# Recognition of a bacterial HEAT repeat domain by a helical minibinder

The target is a bacterial HEAT repeat domain-containing protein, possibly represented here by a single domain.

Target sequence: MNTELAIQFLENHQPMPSDEDLSEKLIQTYDEIRRHFLKVPDKRCISLFLNSFGNIDGFGVYQLVEDVILQFQKEDVIPILIKTLKSDYYSVRYWCAMISANYPSLELLSTLKNLLYEDDFDIKAASLTSLSMYKFEETVEILKKYIEYEIDEELNADAKNILLTFK

The site is mostly helical. It combines a hydrophobic patch (Tyr94, Trp95, Met98, Ala101) with acidic residues such as Asp57, Glu66, Asp122 and Glu154. An 84-residue minibinder meets it through its first and second helices.

Starting binder: MEEYEEAFEEIKEYEIEKNASLFPEIGDEERVRFYMKYALRQAKKGMRERAEEIGDGDPEEVEELIEEKVAELEESLEELIEEL

This is the structural model for those sequences.
């Protein structure tokens, strides 16, 4: 595997097929590319990986992608996450919300807050989970307002439990 | 209820097998626990979707069975974490 072929593969899979249409060979190649960039970091891969997520979880492989992303400075990652958290692709928003747990920052708060008001349980849950790492006063206010809004008992309880862990 | 239990057991076992291979690759306990929450949500979602496909059960009994199977899954995933 060389870097230019790996970049080309990722460019051709923005996003990857859904798991339903995902062959074992294709996801194995994707994972080889992930391992390549662990050895030979290249900043071009940040945006490519963060926009690569297809539905649902790549047979578990998408959970491993943050290892590549974590090699880079947060100043290189956060601006890309701000964009991918607004992606038209559900799976990109979902996995980038999960990855955002690694980047507690004021810059990502408003984007994660907006995800709390999507009409999808899993997106809301992913945003809540990441916001639990965001130990800021601003996060407390976001969660208090969300608790007043959210009628789903599980999400509401999760938000209340997260708020209890602050301070 | 037999059909529901068989379906939910299959989903539970799939998540156990998948995460038995993933948790060692992730390695770090805090990150493993982060993704255990994802696994529990996915299992519950899959069980609810499968229950809708089956379609004939008492909703309260089906939901109680889902909660039981998710609790069993959580216990099994905790055992995987302890073995890391």
């Amino acid at each position: 595997m060389n870097t230019e072929l790996a970049i080309q593969f990722l460019e051709n899979h923005q996003p990857m097929p859904s798991d339903e249409d995902l062959s074992e060979k294709l996801i194995q190649t994707y994972d080889e590319i992930r391992r390549h960039f662990l050895k030979v970091p290249d900043k071009r891969c940040i945006s490519l990986f963060l926009n690569s997520f297809g539905n649902i979880d790549g047979f578990g492989v998408y959970q491993l992608v943050e290892d590549v992303i974590l090699q880079f400075q947060k100043e290189d990652v956060i601006p890309i996450l701000i964009k991918t958290l607004k992606s038209d692709y559900y799976s990109v928003r979902y996995w980038c919300a999960m990855i955002s747990a690694n980047y507690p920052s004021l810059e990502l708060l408003s984007t994660l807050k907006n995800l709390l008001y999507e009409d999808d349980f899993d997106i809301k849950a992913a945003s809540l989970t990441s916001l639990s790492m965001y130990k800021f006063e601003e996060t407390v206010e976001i969660l208090k307002k969300y608790i007043e809004y959210e009628i789903d008992e599980e999400l509401n309880a999760d938000a209340k439990n997260i708020l209890l862990t602050f301070k | 209820m037999e059909e529901y239990e068989e379906a939910f057991e299959e989903i539970k076992e799939y998540e156990i097998e998948k995460n038995a291979s993933l948790f060692p690759e992730i390695g770090d306990e805090e990150r493993v626990r982060f993704y255990m929450k994802y696994a529990l949500r996915q299992a519950k979602k899959g069980m609810r979707e499968r229950a809708e496909e089956i379609g004939d059960g008492d909703p309260e009994e089906v939901e109680e069975l889902i909660e039981e199977k998710v609790a069993e899954l959580e216990e099994s995933l905790e055992e995987l974490i302890e073995e890391l």

All structures and verdicts here come from prediction, with no affinity measured. Each round applies swaps to the parent sequence, the best binder so far, and is judged against it.

## The second helix and its neighbors

Round 1, K37R + R41Y, is predicted to be harmful. Tyr41 keeps the arginine's contact with the target's Ala125 and adds Phe121, while Arg37 only grazes the target's Thr129. These modest gains do not explain the setback.

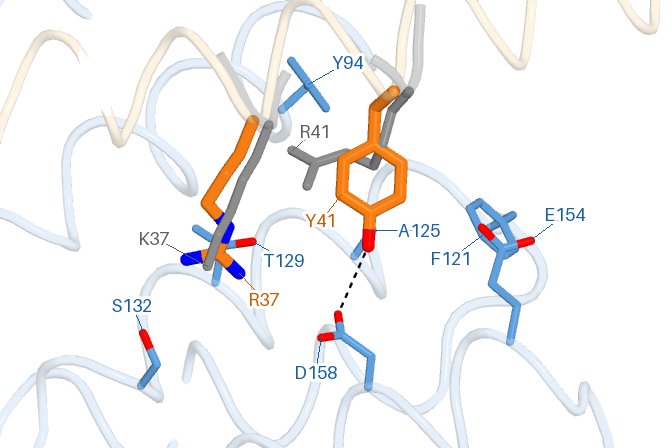
R41Y + K37R near the target's Phe121, Ala125 and Thr129, with old side chains gray, new ones orange and target residues blue. In every panel, a dashed line is a polar contact in that particular model; some don't hold up in repeat predictions, and the text doesn't count them.

Round 2, E25Y + Y38V, comes out far behind in the prediction. The binder's Tyr38 lies against the target's Gln63, Tyr94, Trp95 and Met98 and hydrogen-bonds to Asp57; valine reaches only Met98. Tyr25 also trades a salt bridge with the target's Arg34 for a hydrogen bond and packing. Losing the ring at 38 is the likelier cause, since a short branched side chain cannot cover that patch.

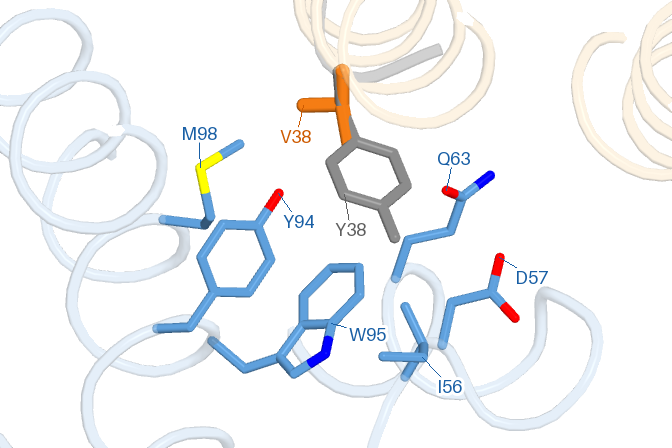
Y38V beside the target's Asp57, Gln63, Tyr94, Trp95 and Met98.

With E25F + Y35N, round 3 is predicted to bind much worse. The swaps remove Glu25's salt bridge and Tyr35's ring, which rests on the target's Gln63, Glu66 and Met98. The complex cannot be modelled reliably, so the new contacts are unknown.

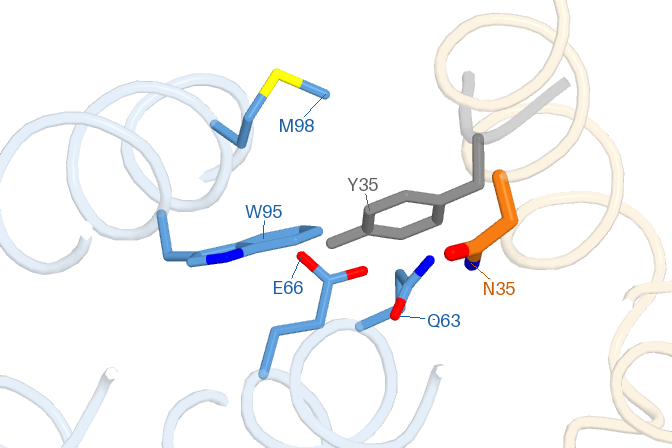
Y35N with the target's Gln63, Glu66, Trp95 and Met98.

## The ends of the interface and the Glu66 region

In round 4, L22F + R48N, the predicted effect is negative. Phe22 extends leucine's contact with the target's Gly60 and Leu64 to Phe59 and Val61. However, the short, neutral Asn48 cannot replace arginine's salt bridge to the target's Glu154, and the binder's Tyr38 loses its hydrogen bond. The added packing apparently fails to compensate.

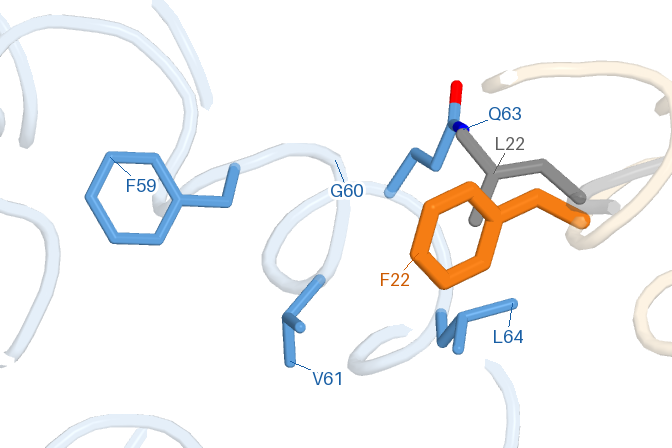
L22F among the target's Phe59, Gly60, Val61 and Leu64.

Round 5, Y35E + R48E, comes out behind in the prediction. Glu35 merely brushes the target's Gln63, and Glu48 no longer engages Glu154. Each swap puts a carboxylate where the partner was acidic, so repulsion plausibly compounds the lost contacts.

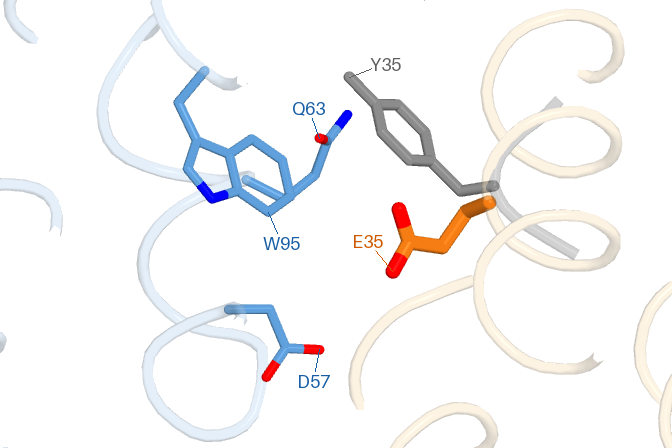
Y35E near the target's Asp57, Gln63 and Trp95, with the old binder overlaid on the new pose.

I26A + R31Q, in round 6, is predicted to be very harmful. Gln31 reduces the salt bridge with the target's Glu66 to a neutral hydrogen bond, and Ala26 gives up a faint contact with Leu64. The lost charge pairing may matter, though the swaps cannot be separated.

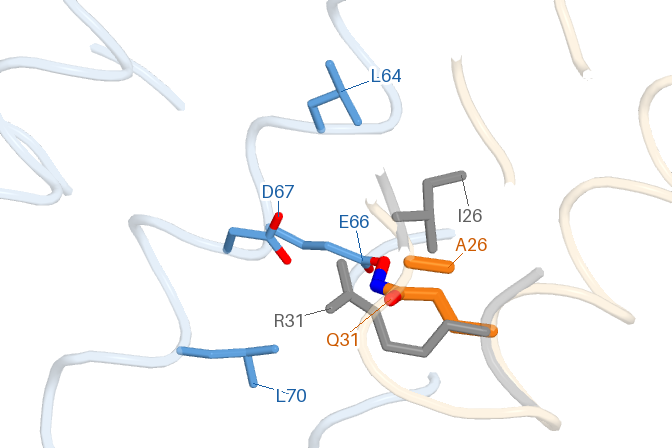
R31Q + I26A beside the target's Leu64, Glu66, Asp67 and Leu70.

Round 7, R31Q + F34Y, is predicted to bind worse. Tyr34 preserves phenylalanine's packing against the target's Met98, Ala101 and Thr129, and adds hydrogen bonds to Ser130 and the Met98 backbone. Gln31 only skims Glu66 and its surroundings. The missing salt bridge is again a suspect, as is the cost of taking a hydroxyl out of water.

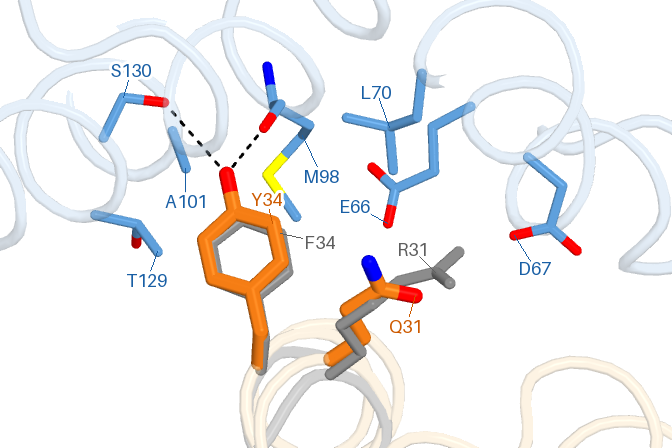
F34Y + R31Q with the target's Glu66, Met98, Ala101, Thr129 and Ser130.

## The aromatic center and the first helix

Round 8, Y35W + R41Y, comes out ahead in the prediction, and both swaps enter the parent sequence. Trp35 retains tyrosine's contacts, including the hydrogen bond to the target's Glu66, and its larger ring also reaches Trp95. Tyr41 lies along the target's Phe121, Asp122 and Ala125, hydrogen-bonding to Asp122. The broader aromatic coverage seems to outweigh the binder's lost links from Tyr38 to Asp57 and Lys44 to Glu154. Since R41Y also appears in round 1, its value may depend on the accompanying swap.

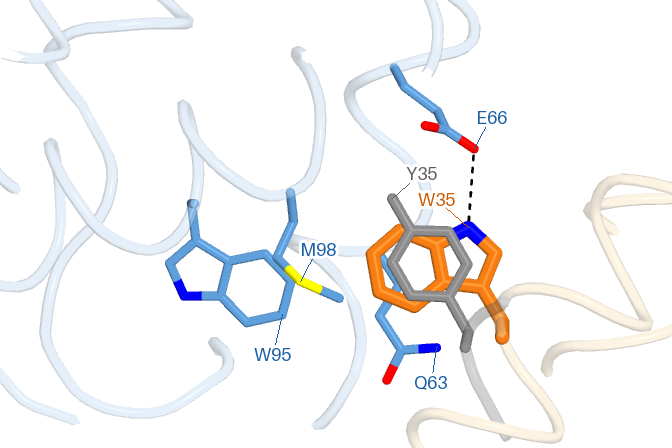
Y35W against the target's Gln63, Glu66, Trp95 and Met98.

For round 9, I26L + K37R, the predicted effect is strongly negative. Leu26 loses isoleucine's contact with the target's Leu64, and the binder docks differently, with Arg37 against the target's Phe59 and hydrogen-bonded to its backbone. The result probably reflects this altered pose more than any single contact.

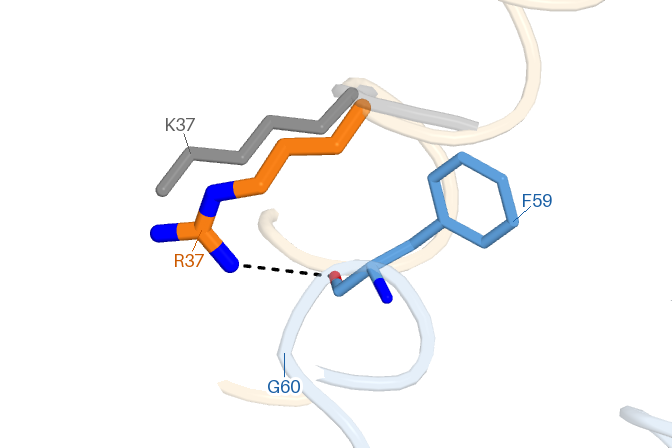
K37R near the target's Phe59 and Gly60, with the old binder overlaid on the new pose.

Round 10, L22Y + I26W, is predicted to bind far worse. Both rings keep the contact with the target's Leu64 and add Gln63, and Tyr22 hydrogen-bonds to the Gly60 backbone. Yet the binder's Glu25, Arg31 and Tyr38 each lose some packing, suggesting that bulk here disturbs the fit elsewhere.

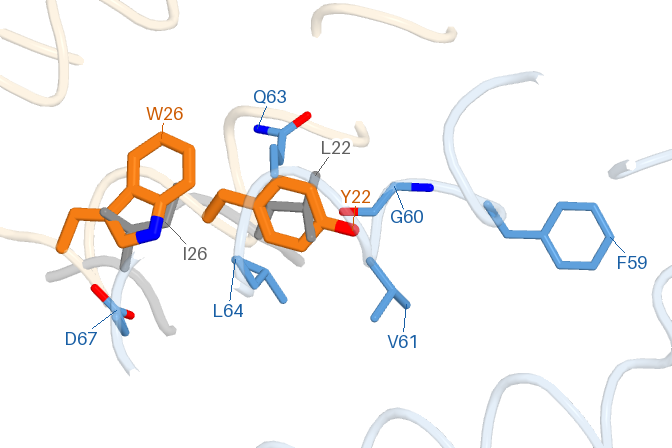
L22Y + I26W beside the target's Gly60, Gln63 and Leu64.

R31S + W35F, in round 11, comes out well behind in the prediction. In the parent sequence, Arg31 forms salt bridges with the target's Glu66 and Asp67 and leans on Leu70. Serine lacks that charge and reach, while phenylalanine lacks tryptophan's hydrogen-bond donor. No trustworthy docking emerges, perhaps because both holds on Glu66 are removed together.

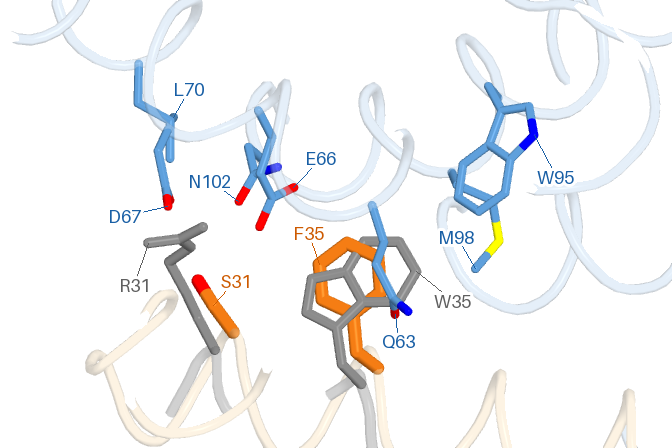
W35F + R31S with the target's Glu66, Asp67, Leu70, Trp95 and Met98.

Round 12, L22F + E79F, is predicted to be harmful. Phe22 meets the same target residues as leucine, Gly60 and Leu64, while position 79 on the binder's third helix stays out of contact. The binder's Tyr38 slips off the target's Gln63, but the contacts otherwise offer little explanation.

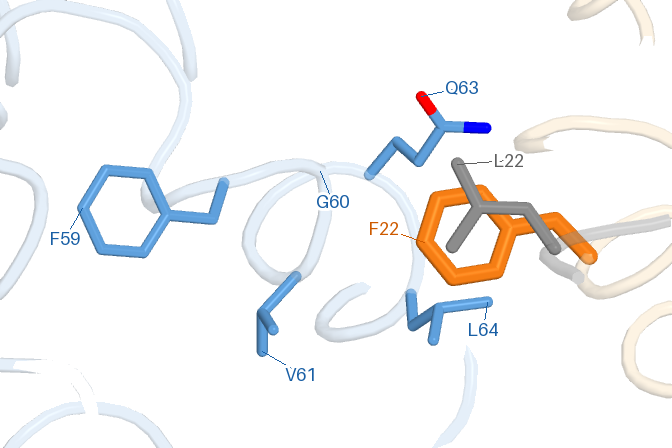
L22F near the target's Gly60, Gln63 and Leu64.

## The surface around Phe121 and Thr129

The predicted effect of round 13, R31K + Y41V, is negative. Lys31 keeps the salt bridge to the target's Glu66 but misses Asp67 and Leu70, and the binder's Trp35 loses Glu66. Val41 abandons tyrosine's contacts altogether. Charge alone may not replace arginine's broad guanidinium group, although the missing ring could equally be responsible.

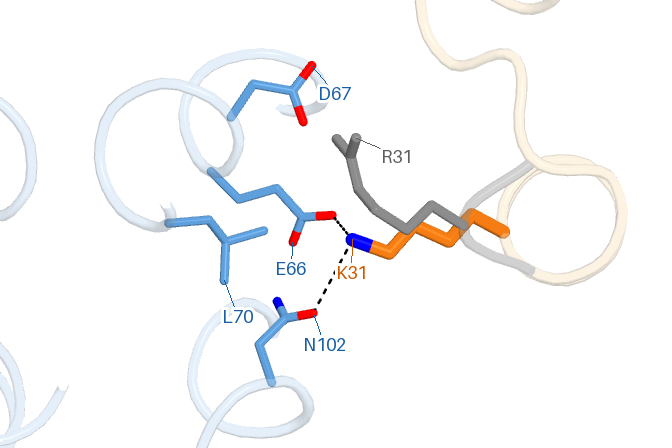
R31K beside the target's Glu66, Asp67 and Leu70.

Round 14, Y41I + K45R, is predicted to bind much worse. Arg45 preserves lysine's salt bridge with the target's Asp122 and adds contact with Phe121, but Ile41 makes no lasting contact. As with valine, a branched aliphatic side chain seems unable to span the gap.

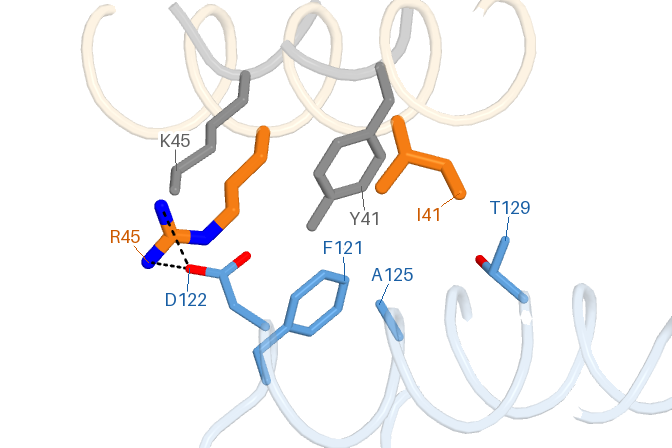
Y41I + K45R with the target's Phe121, Asp122 and Ala125.

F34M + Y41F puts round 15 far behind in the prediction. Met34 keeps the target's Thr129 but lets go of Met98 and Ala101. Phe41, lacking the hydroxyl, loses Asp122 and Ala125 and retains only Phe121. Either loss could account for the decline.

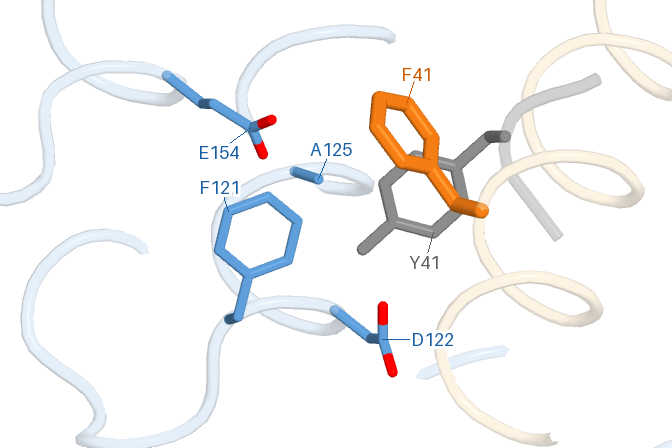
Y41F near the target's Phe121, Asp122 and Ala125.

Round 16, F34P + K37R, is predicted to be helpful, and the parent sequence takes both swaps. Pro34 exchanges the target's Met98 and Thr129 for Met133 while keeping Ala101. Arg37, where lysine was unengaged, now lies against the target's Thr129, hydrogen-bonds to it and forms a salt bridge with Asp158. The binder's Tyr41 also bonds to Asp158, and Lys44 regains Glu154. On the binder's first helix, Leu22 disengages and Lys18 moves from the target's Asp57 to Gln63.

Proline often disrupts helices, but is more easily accommodated near their beginning, as here. Removing the phenyl ring may open Thr129 to the arginine, which would fit K37R faring poorly in rounds 1 and 9, where Phe34 remains.

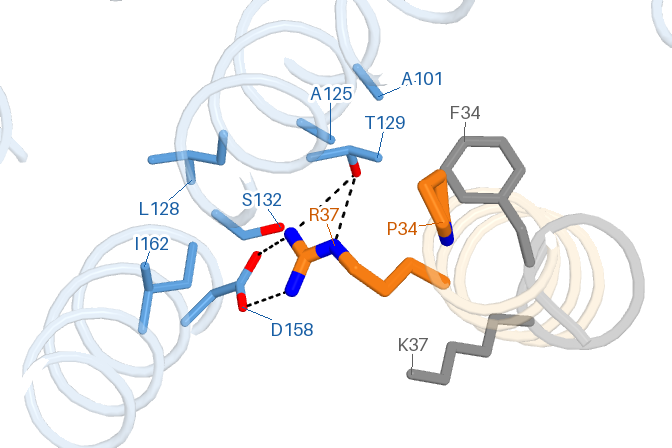
F34P + K37R with the target's Ala101, Thr129 and Asp158.

Round 17, E15Y + I26L, comes out ahead in the prediction, and both swaps are kept. Position 15 makes no persistent target contact before or after, and Leu26 only brushes the target's Glu66, where isoleucine was by now unengaged. The contacts do not explain the gain.

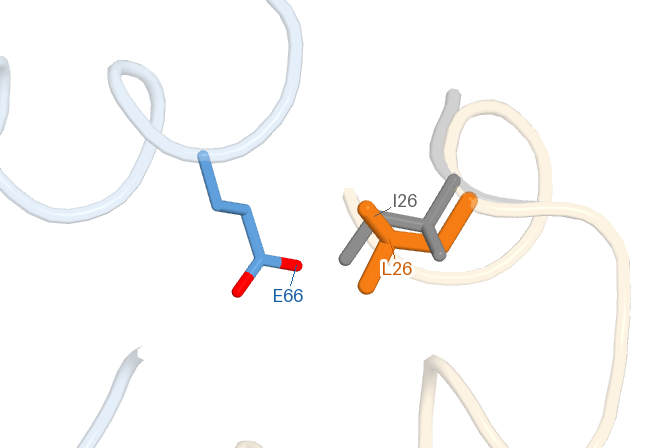
I26L near the target's Glu66.

## The complete interface

The best design is that of round 17, carrying E15Y + I26L + F34P + Y35W + K37R + R41Y. It is predicted to bind far better than the starting binder, with a confidently modelled interface.

Final binder: MEEYEEAFEEIKEYYIEKNASLFPELGDEERVRPWMRYALYQAKKGMRERAEEIGDGDPEEVEELIEEKVAELEESLEELIEEL

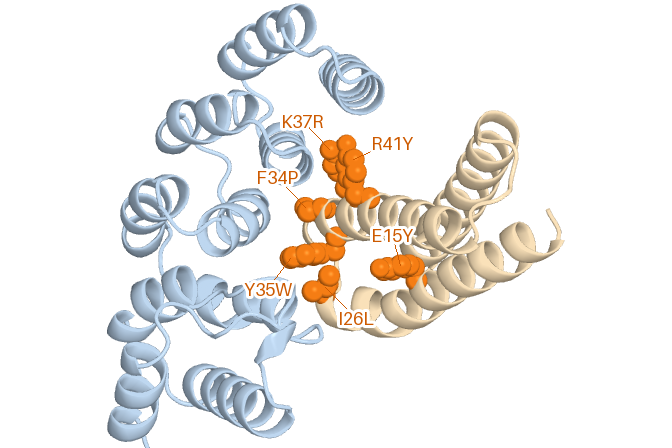
The final complex, with the target pale blue, the binder pale orange and side chains that differ from the start as orange spheres.

Because every round pairs its swaps, preferences at single positions remain inferences. The predictions favor a binder whose second helix carries the interface, with large aromatics at its center: Trp35 and Tyr38 over the target's Trp95 and Met98, and Tyr41 over Phe121 and Ala125, its hydroxyl available to an aspartate.

Around these, they favor long, positive side chains. The binder's Arg31 pairs with the target's Glu66 and Asp67, Lys45 with Asp122, and Lys44 and Arg48 with Glu154. Arg37 reaches the target's Thr129 and Asp158, and is favored only together with the compact Pro34.

The predictions argue against shrinking the binder's aromatics at 35, 38 and 41, replacing Arg31, neutralizing or reversing the charge at 48, and adding bulky rings at 22 and 26. Extra contacts on the first helix appear to be a poor trade for any loss of fit along the second.